User: The target is a bacterial four helix bundle protein: MKNFKELNVWQKSYALCREIYKTTHAFPVEEKYGLSSQMRRAAISIPSNIAEGYGRKTILDYVRCLYIAYGSICELETQILLSGDLNYLNESDKNALLEKLKEVERMLMALIKSLENKKTLNP
The starting minibinder is: QFDESDPLVKAAFKDEGELYVEILAEYDEETAEEFKAFVNSDDFSLESVRSFFEDNGYGFLFQIFEIAFHLYLEEAQ
How does it sit?

Model: It uses two helices. On binder helix 1, Glu16 and Tyr20 hydrogen-bond to target Ser114, while Glu16 and Glu26 form salt bridges with target Lys118 and Lys113, respectively. On binder helix 4, Phe60, Ile64 and Leu71 meet nonpolar target side chains, and Gln63, Tyr72 and Glu75 hydrogen-bond to the target's backbone. All structures and binding effects here are model predictions, so experiments might show something different.

User: Suppose Y72Q/E75L were introduced into the binder. What would happen to its binding?

Model: It is predicted to weaken. Binder Tyr72 lies along target residues Lys118 to Leu121, and binder Glu75 bonds to the backbone of target Ile59. The variant cannot be placed reliably. Losing the ring or the hydrogen-bonding carboxylate could be responsible, but this step doesn't separate them.

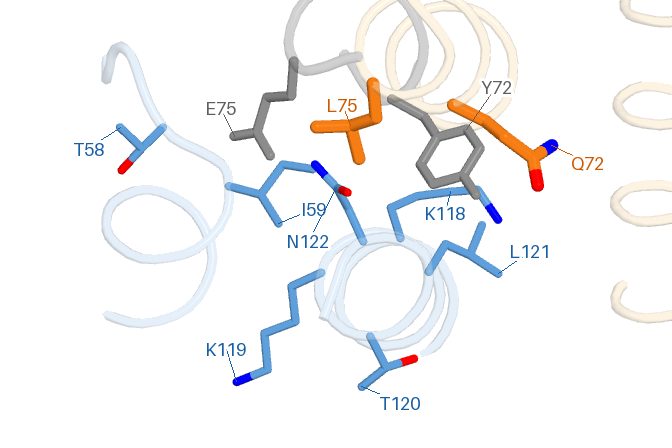
Y72Q/E75L, with old side chains gray, new ones orange and target residues blue, including Ile59, Lys118 and Lys119. Only one of the repeated predictions is pictured each time, with dashes for its possible hydrogen bonds; the text counts only contacts that most of the models share.

User: Could Y20F weaken the interaction?

Model: Yes, weaker binding is predicted. Phenylalanine lacks the hydroxyl that binder Tyr20 offers target Ser114. That may be the cost, though the variant's position is uncertain.

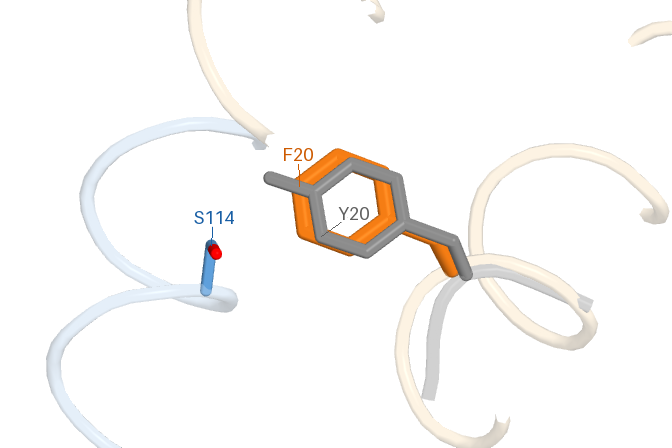
Y20F laid onto the earlier design's pose, beside target Ser114.

User: In the model, does Q63F tighten or loosen the complex?

Model: It loosens the modelled complex. Binder Gln63 hydrogen-bonds to the backbone of target Glu6 and Asn8. No dependable arrangement emerges, but a phenyl ring cannot supply those bonds, which plausibly explains the loss.

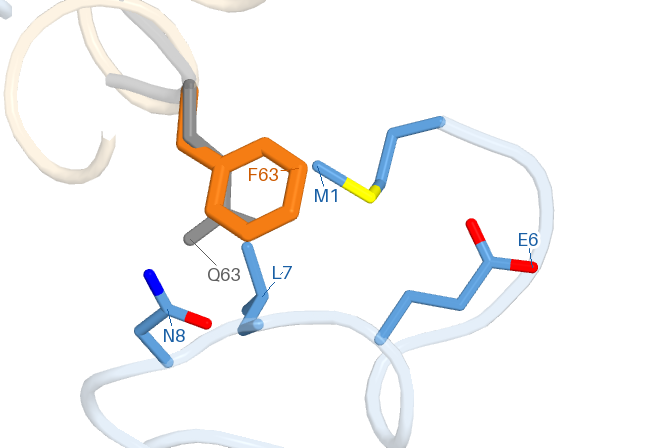
Q63F laid onto the earlier design's pose, near target Glu6 and Asn8.

User: If A68N were made, would binding suffer?

Model: Yes, predicted binding suffers. Binder Ala68 sits against target Ser114 and Leu115. Asparagine's contacts are unclear, but it may be too large and polar for that space.

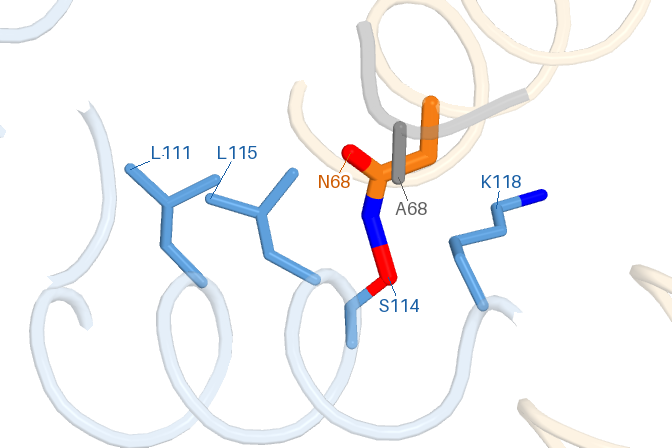
A68N with target Leu111, Ser114 and Leu115.

User: Is Y72F harmful or helpful to the complex?

Model: Neither; it is predicted to be roughly neutral. Binder Phe72 still touches target Lys118 but gives up tyrosine's other contacts, including the bond to target Lys119. Binder Ile67 and Glu75 gain contacts with target Tyr62 and Thr58, respectively, perhaps compensating. The starting design remains the baseline.

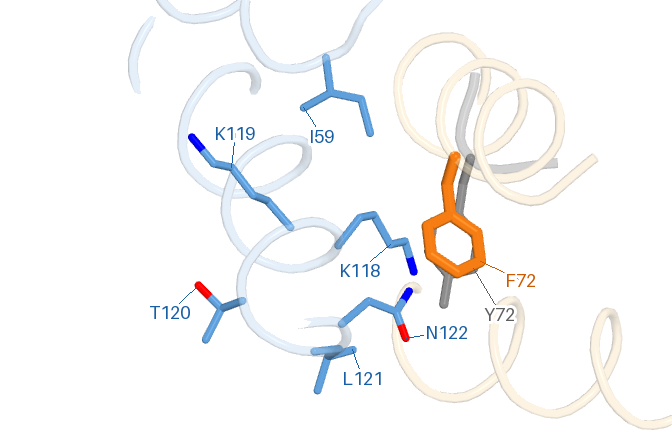
Y72F beside target Lys118, Lys119 and Leu121.

User: Suppose L19V were introduced. How would binding respond?

Model: It is expected to improve, and this mutation joins the baseline. On binder helix 1, Leu19 touches target Ser114 and Asn117, whereas valine keeps only Asn117. A shorter side chain may fit more easily, but the contacts don't explain the gain.

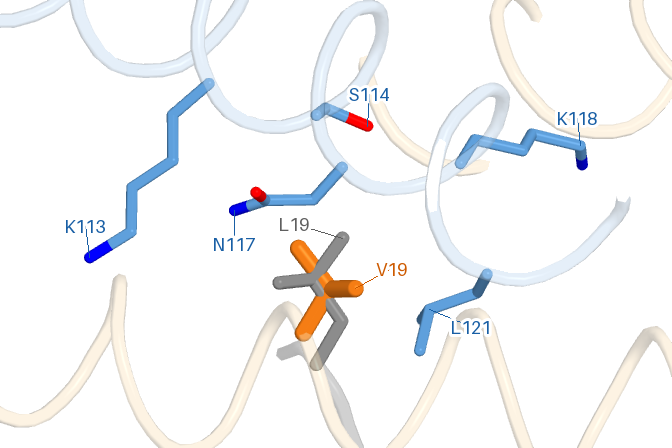
L19V near target Ser114 and Asn117.

User: Could I23V/F69L weaken the interaction?

Model: Yes, the prediction is far weaker binding. In the baseline, binder Ile23 rests against target Ala110, Lys113 and Ser114, while binder Phe69 has no lasting target contact. The variant has no trustworthy placement. Trimming Ile23 might leave a gap, or replacing Phe69 might disturb the binder's own fold.

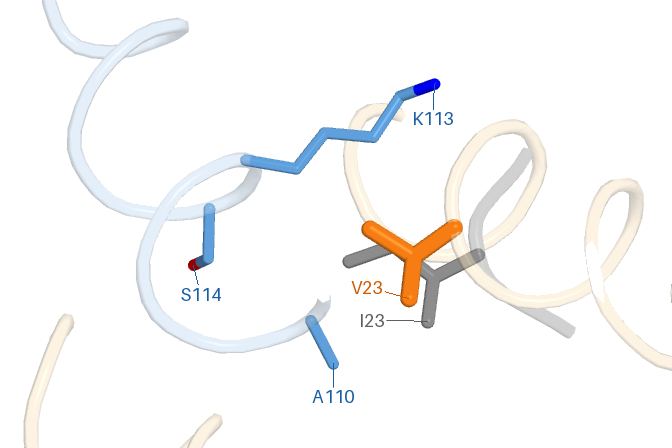
I23V with target Ala110, Lys113 and Ser114.

User: Does E66R tighten or loosen the modelled complex?

Model: It loosens it greatly in the model. Glu66, on binder helix 4, makes no consistent contact with the target, and the variant's placement is unresolved, so contacts give no explanation. Added positive charge might be unwelcome near the target's many lysines.

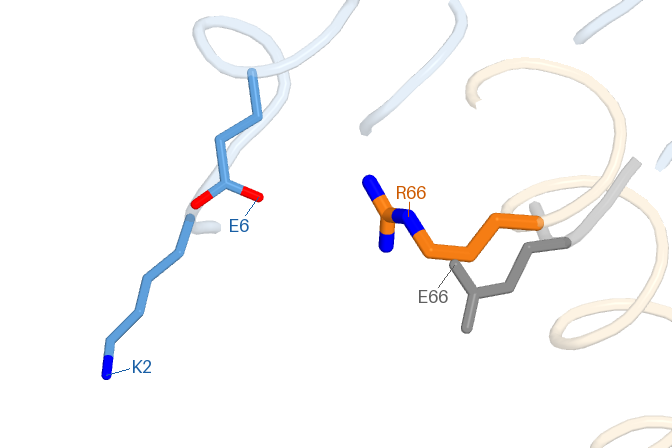
E66R with target Lys2 and Glu6.

User: If Y20W/E26M were made, would binding suffer?

Model: Yes, severely, by prediction. The binder loses both the hydroxyl facing target Ser114 and the charge paired with target Lys113, and tryptophan adds bulk. Without a reliable structure or either mutation alone, the blame cannot be assigned.

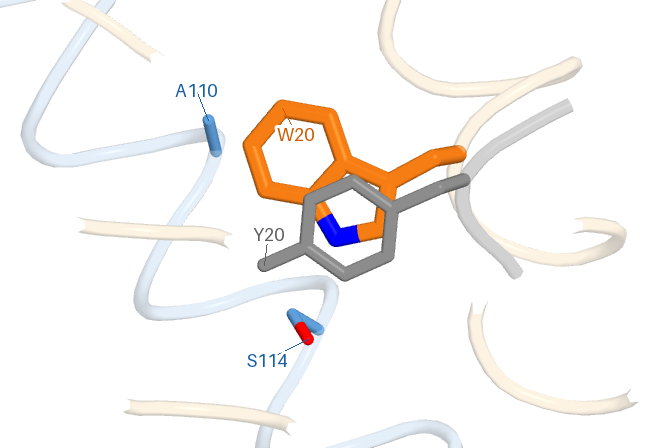
Y20W beside target Ala110 and Ser114.

User: Is Y27G harmful or helpful?

Model: It is predicted to be very harmful. Binder Tyr27 lies against target Arg106 and bonds to its backbone. How the variant sits is uncertain, but glycine removes the whole side chain and may also destabilize helix 1.

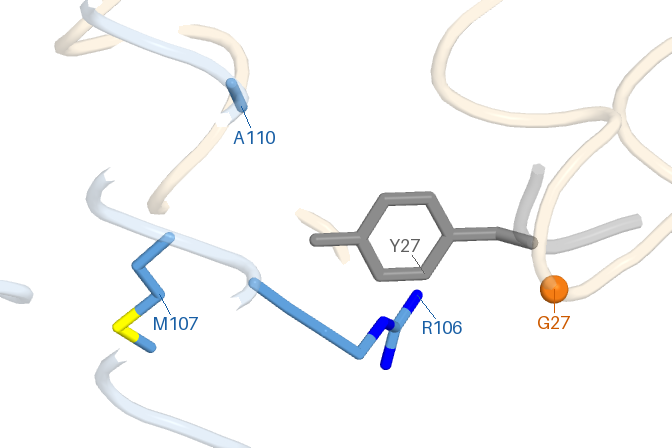
Y27G with target Arg106, Met107 and Ala110.

User: Suppose the binder carried E26R/F60I. What would happen?

Model: Computed binding weakens sharply. Arginine puts a like charge where binder Glu26 pairs with target Lys113, and isoleucine removes the ring that binder Phe60 sets against target Asn8 and Met107. Either could matter, and the new contacts can't be determined.

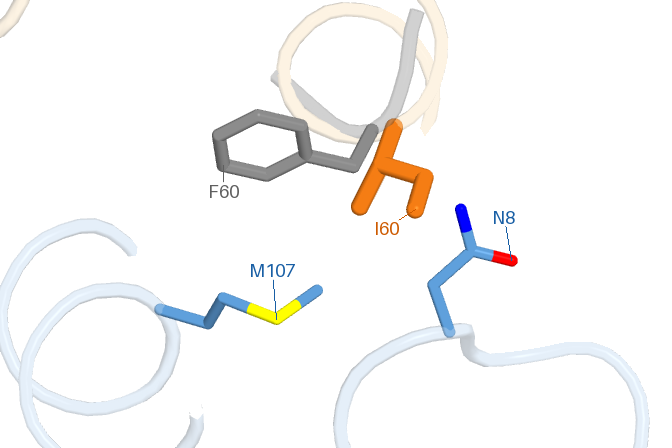
F60I laid onto the earlier design's pose, near target Asn8 and Met107.

User: Could E26D weaken the interaction?

Model: Unlikely; predicted binding stays similar, and the baseline keeps Glu26. The shorter aspartate loses the salt bridge to target Lys113 and only grazes target Arg106. Binder Ala68 gains contact with target Leu115, while binder Ile23 loses target Ser114. That salt bridge appears dispensable.

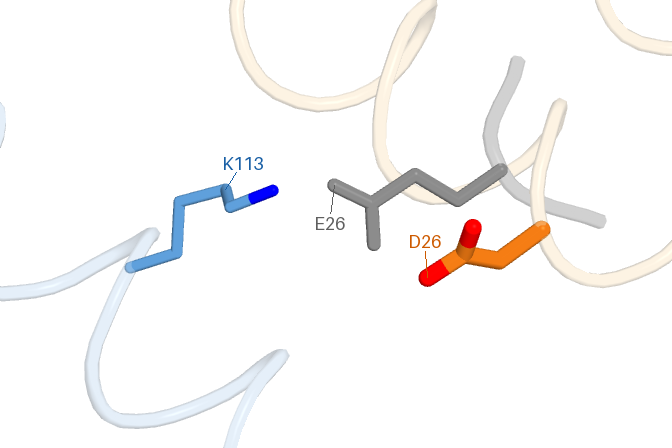
E26D beside target Lys113.

User: In the model, does I67F tighten or loosen the complex?

Model: The modelled complex loosens. Binder Ile67 only brushes target Leu7, Tyr54 and Tyr62, whereas phenylalanine presses against them and reaches target Met1 and Leu111. However, binder Tyr20 and Ile23 lose packing against target Ser114, and binder Phe60 loses target Asn8. The ring may improve its own fit by shifting the rest of the interface.

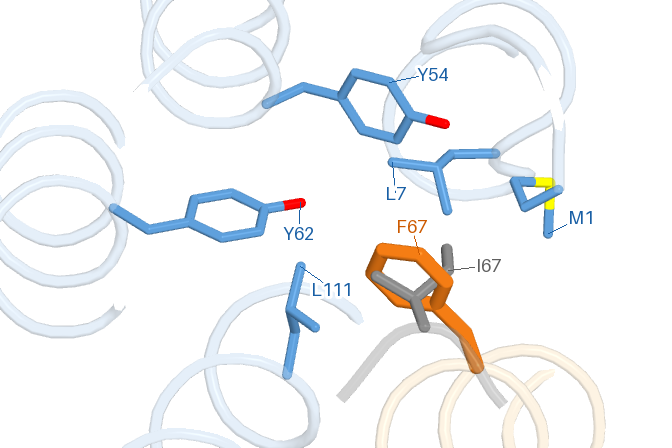
I67F among target Leu7, Tyr54, Tyr62 and Leu111.

User: If Q63E were made, would binding suffer?

Model: Yes, it is expected to. Glutamate is about the size of binder Gln63 but cannot donate a hydrogen bond to the target backbone around Glu6 and Asn8. Its placement is doubtful, but together with Q63F, this suggests that the amide matters.

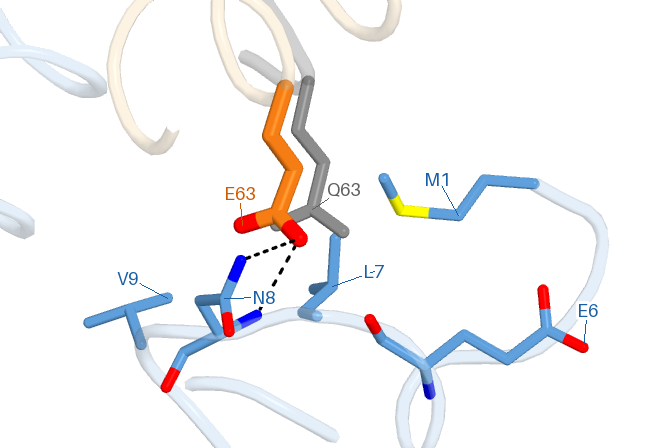
Q63E near target Glu6, Leu7 and Asn8.

User: Is E16K harmful or helpful?

Model: Helpful, in the prediction, so it joins L19V in the baseline. Binder Glu16 bonds to target Ser114 and pairs with target Lys118. Lysine instead bonds to that serine's backbone and touches target Asn117, while binder Glu26 gains a backbone hydrogen bond with target Arg106. Lysine may suit the exposed carbonyls where the target helix ends.

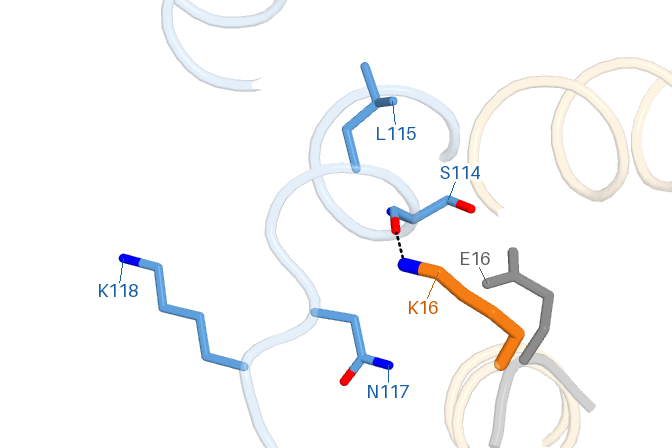
E16K with target Ser114, Asn117 and Lys118.

User: Suppose Y20F/I64Y were introduced. What would happen to binding?

Model: It is predicted to improve greatly, and both mutations are kept. Binder Tyr64 retains isoleucine's contacts with target Ala110 and Leu111, reaches target Val9 and bonds to the backbone of target Met107. Binder Phe20 stays against target Ser114 without the hydrogen bond. Elsewhere, binder Asp15 gains target Asn117 and Lys118, binder Lys16 and Val19 lose packing against Asn117, and binder Ile23 loses target Ala110.

Tyr64 is a tempting explanation, since Y20F alone fares worse. But that step uses a different baseline, and I64Y never appears alone, so the gain belongs to the pair.

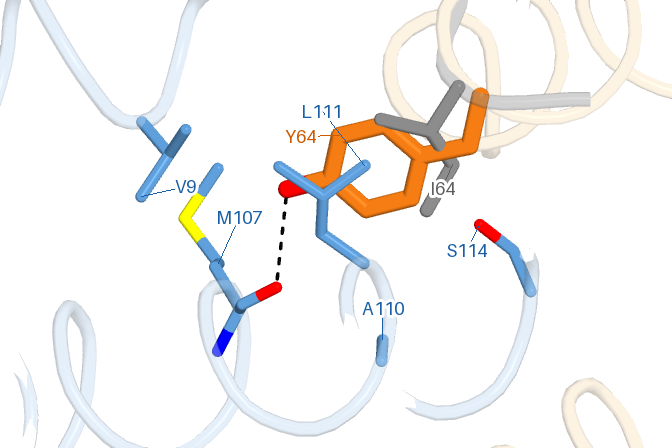
I64Y among target Val9, Met107, Ala110 and Leu111.

User: Which design is best overall?

Model: The one carrying E16K/L19V/Y20F/I64Y, which has a confidently modelled interface and is predicted to bind far better than the start. Its sequence is: QFDESDPLVKAAFKDKGEVFVEILAEYDEETAEEFKAFVNSDDFSLESVRSFFEDNGYGFLFQYFEIAFHLYLEEAQ

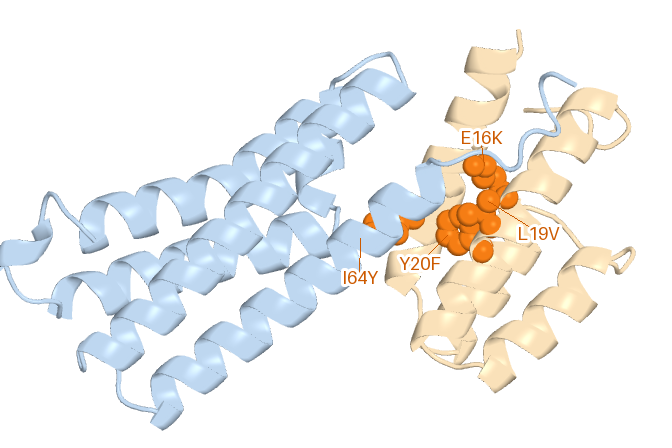
The whole final complex, with the target pale blue, the binder pale orange and side chains that differ from the start as orange spheres.

User: What does this target want from a binder?

Model: The predictions favor nonpolar packing combined with hydrogen bonds to the target's backbone. On binder helix 4, that means an amide at 63, a small residue at 68 and tyrosine at 64, paired with Phe20 on helix 1. Binder Phe60, Leu71 and Glu75 also carry the interface, though none is varied alone, and either tyrosine or phenylalanine serves at 72. On binder helix 1, the predictions favor lysine at 16, compact valine at 19 and Ile23 around target Ser114, with binder Tyr27 against target Arg106. Either acidic residue suits binder position 26.

They disfavor phenylalanine or glutamate at binder position 63, asparagine at 68, glycine at 27, arginine at 66, phenylalanine at 67, and Y20F by itself in the starting design. A salt bridge or extra local contact seems to matter less than how both helices fit together against the target.